Designing a minibinder against a Bacteroidota plasmid stabilization protein

A tyrosine projected from one helix of the target, a plasmid stabilization protein from Bacteroidota, offering a binder both an aromatic face and a hydroxyl group. The starting design, a helical minibinder of 86 residues, lay across it.

Target sequence: MAYKVVIEPDAQTDIDKAFEYYLSITDNAKVITNLYDDIEQAYNALKLNPFYQVRSKQYKALPLKHFPFLLFFEVLEKQRVVKILALFNTSQNPEKYP

Starting design: MSEEEIEKKAQKFKEEIEKILEKKSSLSEKEIRKLIKELLKEYLFFLQIMGSQEANEEEEALAKKYLKNIVEAQEELIKVLKEKKQ

Co-folded model of the target and the binder:
Amino acid sequence: MAYKVVIEPDAQTDIDKAFEYYLSITDNAKVITNLYDDIEQAYNALKLNPFYQVRSKQYKALPLKHFPFLLFFEVLEKQRVVKILALFNTSQNPEKYP
Amino acid sequence: MSEEEIEKKAQKFKEEIEKILEKKSSLSEKEIRKLIKELLKEYLFFLQIMGSQEANEEEEALAKKYLKNIVEAQEELIKVLKEKKQ
Repeated sequence: MAYKVVIEPDAQTDIDKAFEYYLSITDNAKVITNLYDDIEQAYNALKLNPFYQVRSKQYKALPLKHFPFLLFFEVLEKQRVVKILALFNTSQNPEKYP
Repeated sequence: MSEEEIEKKAQKFKEEIEKILEKKSSLSEKEIRKLIKELLKEYLFFLQIMGSQEANEEEEALAKKYLKNIVEAQEELIKVLKEKKQ
């Protein structure tokens, strides 16, 4: 009953930028490891149960556990696919949410 | 990608990581940062492959082991980067 999870190109770019940011501001490897863990946990959660609170008109959102990011996604129920669309910094203006 | 193909890629990548770590102290800060970015791309690539294919439990476990190896290599490279800054 698991969903297939696909990371769209814009979301890949958002994730790259998040890692680059933390690599630029810390030498603590555990911070980077925790970011990997948060992304993997979010990815696995969406495989099992993609039904989370809606944060925009068309998209659902899942907060990362340790970092101020919101993972936006949509569910293609007939195909049992979850598309991860964006990773958004929650410290930003909510009007910029996708 | 089949389980056999995933295992071959994981083993080849593990060997490449071991070679990088053997010489990690001789790498410049710029080279280390480039390798960290390359490892992130590989991590996201395999995470996406695992999620976009109908993977069985064995394939998911192998992919998870591979992703863990990438994270461990990045941790080592970040530690070297910190040492060069001291």

The binder's second helix ran past target Leu23, Phe19 and Ile15 toward target Tyr43, and its third approached the loop around target Asp27. Both touched the projecting tyrosine, Tyr36. All structures and binding effects described here were computed, and none was observed experimentally. Each step mutated the binder and was compared with the best design so far.

(1) The first step put isoleucine in place of Leu47, in the second helix, and phenylalanine in place of Glu60, in the third. Leu47 had rested against target Tyr43 and hydrogen-bonded to it through the backbone, while Glu60 had formed a salt bridge with target Lys47. Predicted affinity fell steeply, and the starting design was retained. No reliable binding arrangement emerged, so the contacts could not explain the loss or assign it to either mutation.

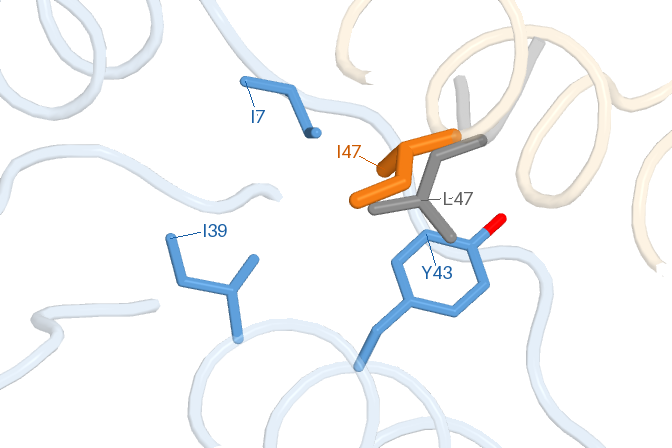
Isoleucine in place of Leu47 near target Ile7, Ile39 and Tyr43, with the old side chain gray, the new one orange and target residues blue. Dashes in these pictures mark polar contacts in a single prediction; the text follows the consensus of the predictions, so the two can differ.

(2) Serine was tried in place of Gln74, a third-helix residue that lay against target Tyr36 and hydrogen-bonded to it. The variant far outperformed the starting design in silico and was carried forward. Serine kept both interactions, while binder Arg33 gained a hydrogen bond to the backbone of target Leu23 and binder Glu75 reached target Thr33. The shorter side chain probably let the helices settle more closely around the tyrosine.

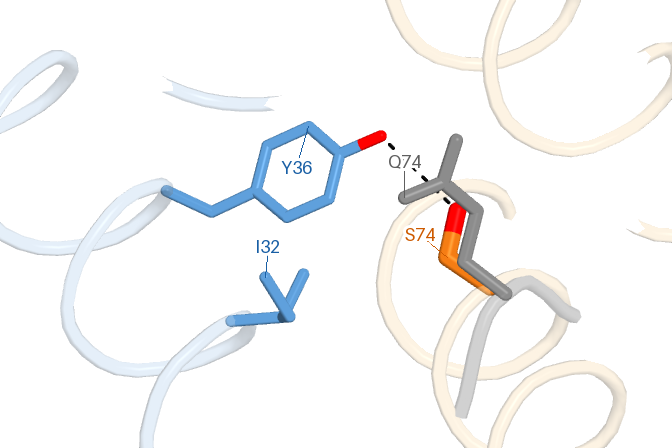
Serine in place of Gln74, with target Ile32 and Tyr36.

(3) Arginine in place of Leu40 was combined with leucine in place of Val71. Leu40, on the second helix, had touched target Ile15, Asp16 and Phe19, and Val71, on the third, target Thr33 and Tyr36. Predicted affinity was essentially unchanged, and neither mutation was kept. Arg40 formed salt bridges with target Asp16 and Glu20, but binder Lys37 lost its own to Glu20, and binder Arg33 and Ile36 let go of target Leu23. Leu71 retained only Tyr36. Gains and losses appeared to cancel.

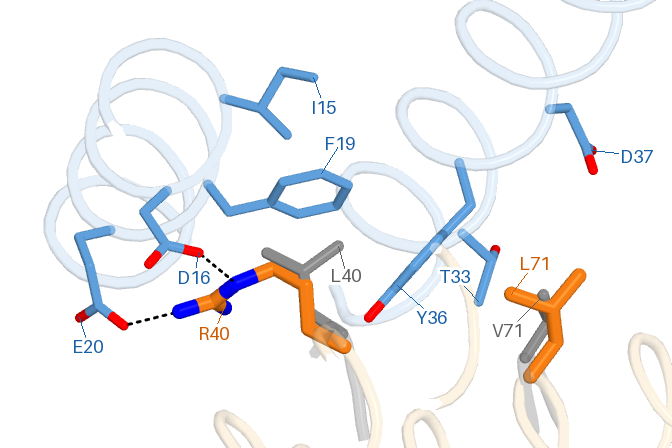
Arginine in place of Leu40 and leucine in place of Val71, with target Asp16, Phe19, Glu20 and Tyr36.

(4) Late in the third helix, phenylalanine was put in place of Ile78, which had sat among target Leu23, Ala29 and Ile32. The variant performed about as well in silico and was set aside. The ring additionally reached target Thr26, Asp27 and Asn28, but the hydrogen bond from binder Arg33 disappeared. Extra surface against this polar loop seemed to bring no net benefit.

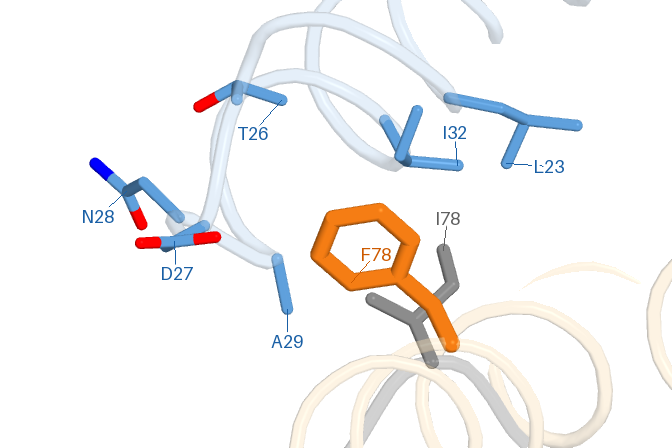
Phenylalanine in place of Ile78, with target Leu23, Thr26, Asp27, Asn28, Ala29 and Ile32.

(5) Leucine was tested in place of Ile36, a second-helix neighbor of target Leu23. Predicted affinity held steady, so isoleucine stayed. Leucine made the same contact, suggesting that either shape of hydrocarbon side chain could cover this spot.

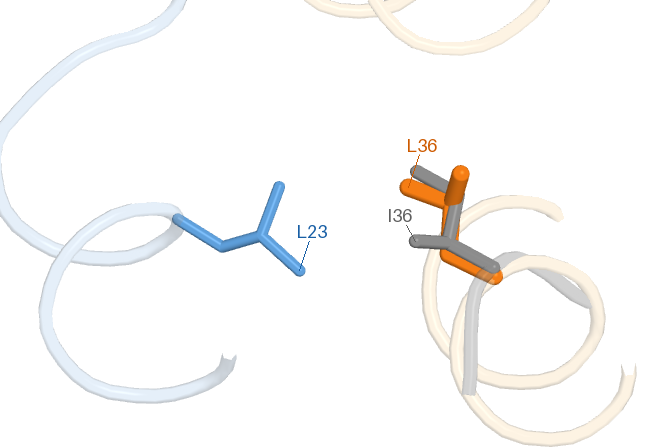
Leucine in place of Ile36, beside target Leu23.

(6) This step put asparagine in place of Gln48 and valine in place of Ile78. Gln48, late in the second helix, had touched target Ile7 and Tyr43 and hydrogen-bonded to the Ile7 backbone; Ile78 had met target Leu23, Ala29 and Ile32. Predicted affinity rose, and both mutations were adopted. Asn48 kept the hydrogen bond and reached target Val6, while Val78 traded Leu23 for Asp27. Binder Gly51 now bonded through its backbone to target Tyr43 and the Val5 backbone, and binder Lys37 paired with target Asp16. Shorter side chains may have allowed a closer approach to the target's strand, though neither mutation was tested alone.

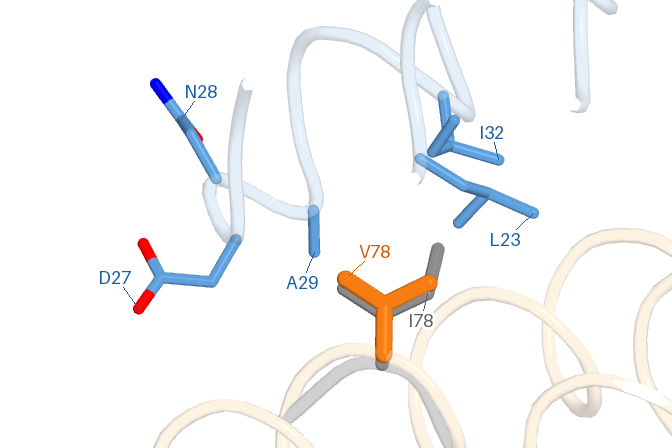
Valine in place of Ile78, with target Leu23, Asp27, Ala29 and Ile32.

(7) Valine in place of Ile36 accompanied tyrosine in place of Asn48. The former residue had touched target Leu23, and the latter target Val6 and Ile7, with a hydrogen bond to the Ile7 backbone. The pair underperformed in silico and was dropped. Val36 still met Leu23, but Tyr48 retained only Val6, and the links from binder Gly51 to target Val5 and binder Lys37 to target Asp16 broke. A bulky ring crowding the strand was a plausible cause, although the valine could have contributed.

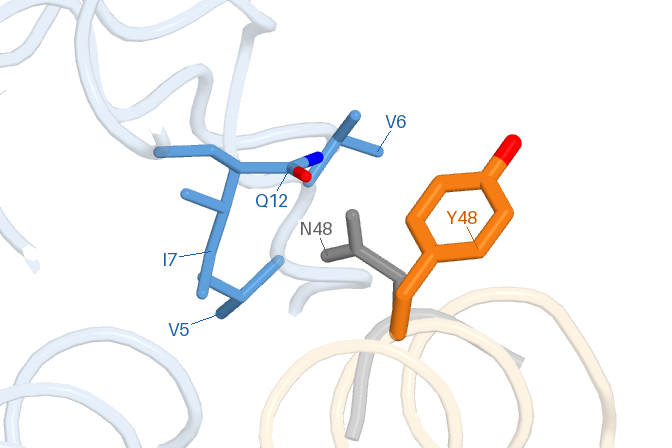
Tyrosine in place of Asn48, with target Val5, Val6, Ile7 and Gln12.

(8) Near the end of the third helix, glutamate was put in place of Lys82, which had lain against target Asp27. Predicted affinity fell, and lysine was retained. Glu82 stayed beside Asp27, and binder Lys85 formed a salt bridge with that aspartate, while the one between binder Lys37 and target Asp16 was lost. Bringing two negative charges together probably carried a cost.

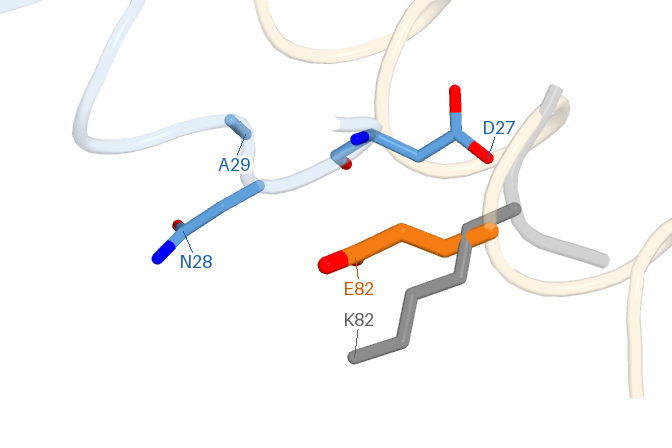
Glutamate in place of Lys82, with target Asp27, Asn28 and Ala29.

(9) Phenylalanine in place of Leu39 was paired with alanine in place of Ser74. Leu39, on the second helix, had only grazed target Tyr36, whereas Ser74 had pressed against it and formed a hydrogen bond. The variant matched the best design so far in silico and was not adopted. Phe39 remained peripheral, Ala74 touched the tyrosine without the bond, and binder Lys85 paired with target Asp27. Small size may therefore have mattered more than the hydroxyl at position 74.

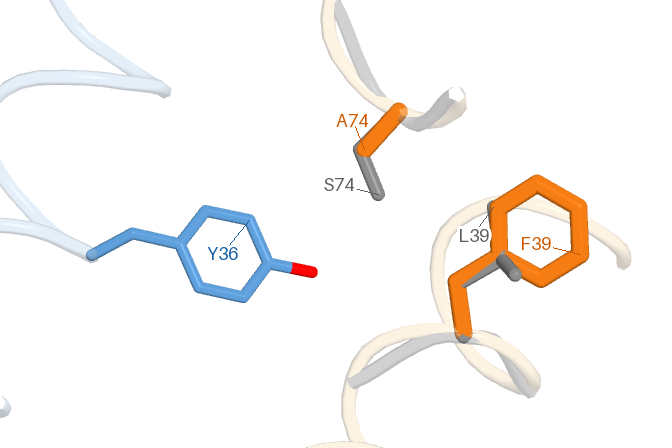
Alanine in place of Ser74 and phenylalanine in place of Leu39, around target Tyr36.

(10) Glycine was introduced in place of Ser74, the partner of target Tyr36, with glutamate in place of Val78, which had contacted target Asp27, Ala29 and Ile32. Predicted affinity fell sharply, and both were discarded. The binder shifted: Gly74 left Tyr36 and only brushed target Ile32, while Glu78 hydrogen-bonded to the backbone of target Val31 and Ile32. The bonds from binder Tyr43 to target Glu40 and binder Gly51 to target Val5 were lost. Glycine may have loosened the helix, or the new charge may have suited its largely nonpolar surroundings poorly.

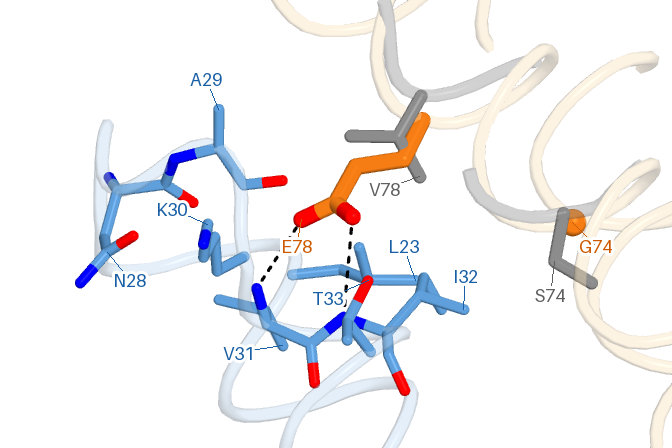
Glutamate in place of Val78 and glycine in place of Ser74, with target Leu23, Ala29, Val31 and Ile32.

(11) Lysine was tried in place of Glu75, which had leaned on target Thr33 from the third helix. The mutant underperformed in silico and was not kept. Lys75 only skimmed target Ala29 and Thr33, and binder Val71 and Lys79 lost their respective contacts with Thr33 and Ala29, although binder Gln53 reached target Lys4. Repulsion from Lys79, one helical turn away, may have disturbed this stretch.

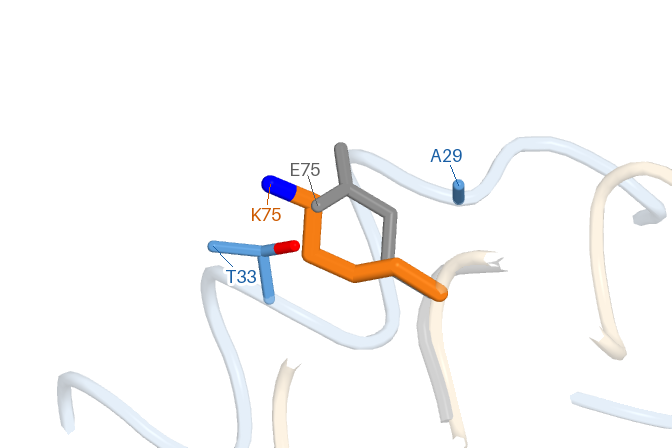
Lysine in place of Glu75, with target Ala29 and Thr33.

(12) On the second helix, methionine was put in place of Lys37 and valine in place of Leu40. Lys37 had formed salt bridges with target Asp16 and Glu20, and Leu40 had touched target Ile15, Asp16, Phe19 and Tyr36. This variant outperformed the best design so far in silico and replaced it. Met37 stretched along target Asp16, Phe19, Glu20 and Leu23, Val40 kept Phe19 and Tyr36, and binder Lys41 took over the salt bridge to Asp16. Together the mutations apparently improved nonpolar coverage while preserving a charge pair.

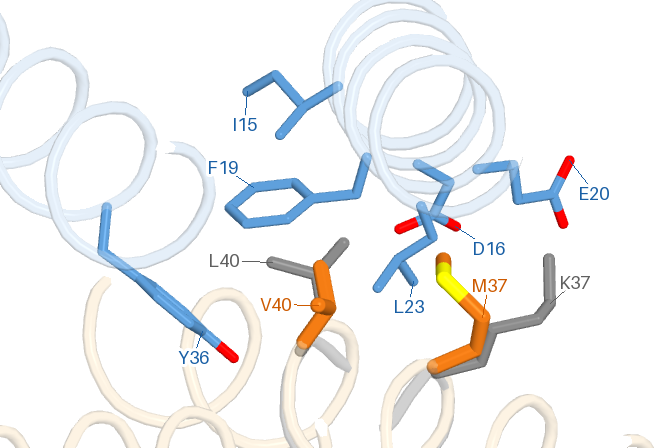
Valine in place of Leu40 and methionine in place of Lys37, with target Asp16, Phe19, Glu20, Leu23 and Tyr36.

(13) Proline in place of Gln53, a loop residue with no persistent target contact, was combined with glutamate in place of Lys82, the neighbor of target Asp27. Predicted affinity dropped, and the pair was rejected. Pro53 touched target Lys4, and salt bridges formed from binder Arg33 to target Asp27 and binder Glu60 to Lys4. Glu82 again faced Asp27, so charge repulsion was a likely contributor, with the proline's share unresolved.

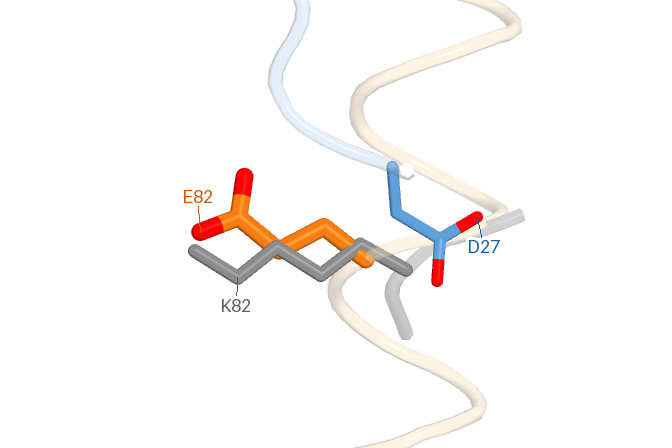
Glutamate in place of Lys82, beside target Asp27.

(14) At the tip of the second helix, glycine was tested in place of Ser52, which had made only glancing contact with target Lys4. Predicted affinity scarcely moved, and serine remained. Gly52 brushed Lys4 and target Val5, suggesting that the serine side chain had contributed little.

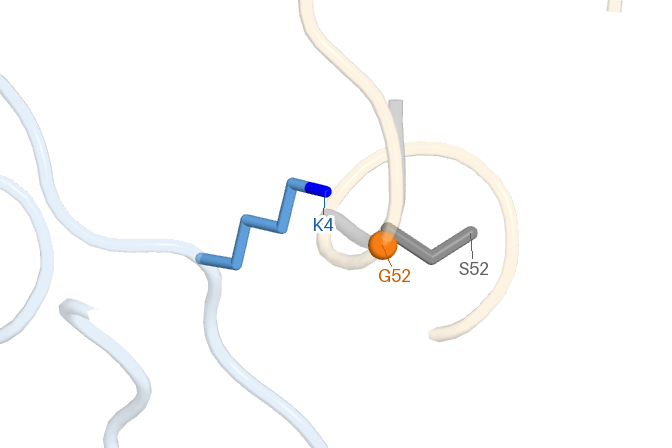
Glycine in place of Ser52, near target Lys4.

(15) Lysine in place of Glu75 returned, now with glutamate in place of Lys79. The original residues had rested on target Thr33 and Ala29, respectively. In silico the exchange was about neutral, and it was not carried forward. Lys75 held Thr33, while Glu79 only grazed Ala29. Restoring opposite charges on adjacent turns may have offset the penalty of step 11, although the parent design had also changed.

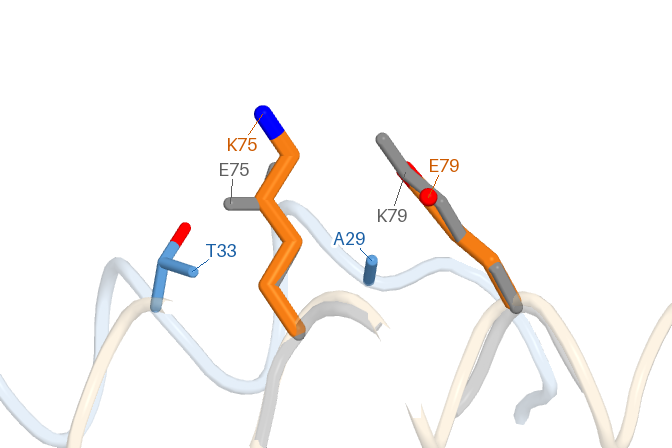
Lysine in place of Glu75 and glutamate in place of Lys79, with target Ala29 and Thr33.

(16) Isoleucine in place of Met50, a second-helix residue in faint contact with target Tyr43, was tried with proline in place of Gln53, which had no stable partner. The variant underperformed in silico and was abandoned. Ile50 made no lasting contact, and Pro53 met target Ala2, Tyr3 and Lys4, but binder Gly51 lost its hydrogen bonds to target Val5 and Tyr43. Either the branched isoleucine or the rigid proline could have displaced the backbone between them.

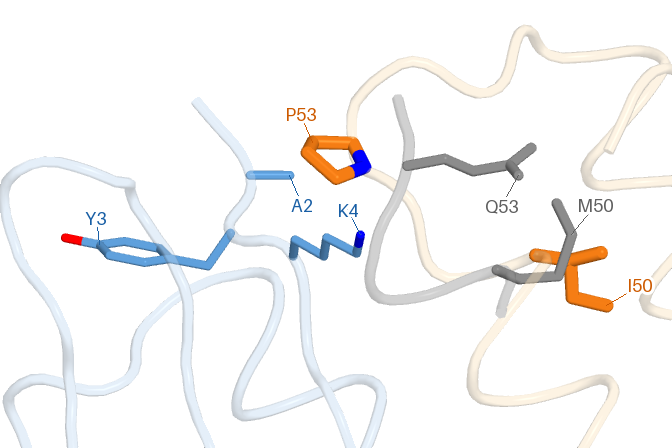
Proline in place of Gln53 and isoleucine in place of Met50, with target Ala2, Tyr3 and Lys4 and the old binder superposed on the new pose.

(17) Isoleucine was put in place of both Leu47, the partner of target Tyr43, and Val71, which touched target Thr33 and Tyr36. Predicted affinity stayed level, and neither mutation was retained. Both isoleucines reproduced the earlier interactions. This tolerance pointed to Phe60 as the likelier cause of the loss in step 1, though the surrounding sequence differed.

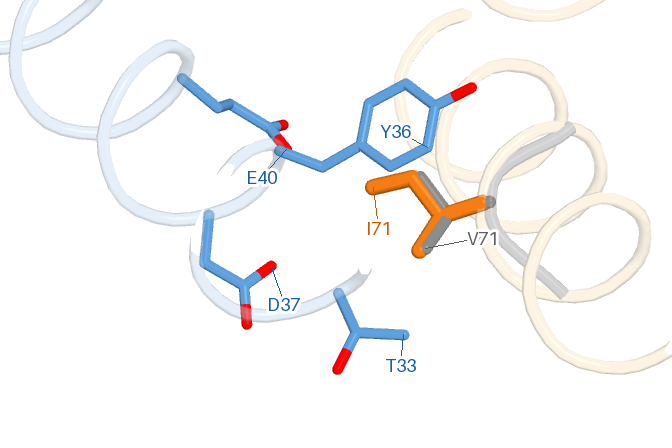
Isoleucine in place of Val71, with target Thr33, Tyr36, Asp37 and Glu40.

(18) Asparagine in place of binder Tyr43 was combined with glutamate in place of Ser52. The tyrosine, on the second helix, had lain against target Tyr36 and hydrogen-bonded to target Glu40; the serine had skimmed target Lys4. Predicted affinity declined, and both were rejected. Asn43 still touched Tyr36, as binder Ile70 now did, but no longer bonded to Glu40, and Glu52 formed no salt bridge with Lys4. Losing the tyrosine's ring and reach was the likelier cause, although it was not isolated.

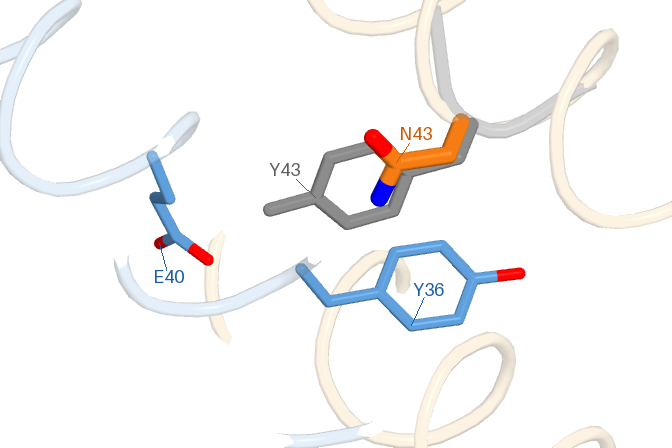
Asparagine in place of binder Tyr43, with target Tyr36 and Glu40.

The best design overall came from step 12 and carried Met37, Val40, Asn48, Ser74 and Val78. It far outperformed the starting design in silico, and its interface was predicted with confidence.

Final design: MSEEEIEKKAQKFKEEIEKILEKKSSLSEKEIRKLIMELVKEYLFFLNIMGSQEANEEEEALAKKYLKNIVEASEELVKVLKEKKQ

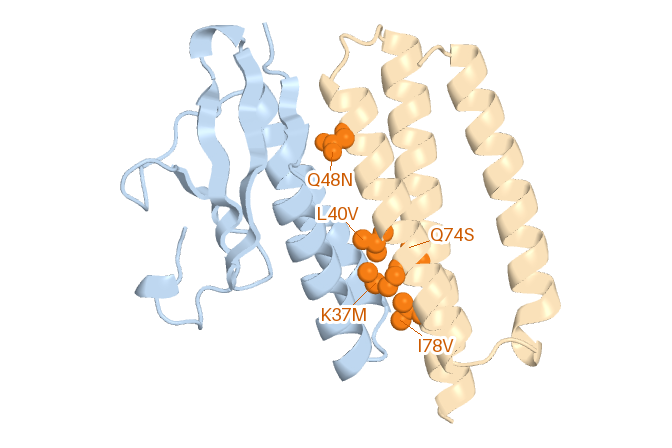
The final complex, with the target pale blue, the binder pale orange and side chains that differ from the start as orange spheres.

The predictions favored a close fit around target Tyr36, with a small residue at binder position 74, a tyrosine at 43 that also reached target Glu40, and aliphatic side chains at 40 and 71. Serine at 74 was the only mutation to raise predicted affinity on its own. Binder Ile36, Met37, Val40 and Leu44 covered the nonpolar stretch of target Ile15, Phe19 and Leu23, flanked by Arg33 bonding to the Leu23 backbone and Lys41 pairing with target Asp16. At the target's strand, the favored arrangement was a short amide at binder position 48 and an undisturbed Gly51 backbone, bonded to Ile7 and Val5 respectively, with an aliphatic residue at 47 against target Tyr43. A nonpolar residue at binder position 78 suited target Ala29 and Ile32.

The predictions disfavored glutamate at binder position 82, beside target Asp27, and lysine at 75 while Lys79 remained. Other liabilities appeared only in combinations and were less certain: asparagine at 43, tyrosine at 48, proline at 53, phenylalanine at 60, and glycine at 74 with glutamate at 78. Overall, the predictions favored compact side chains that preserved hydrogen bonds to the target's backbone over larger ones that merely touched more of its surface.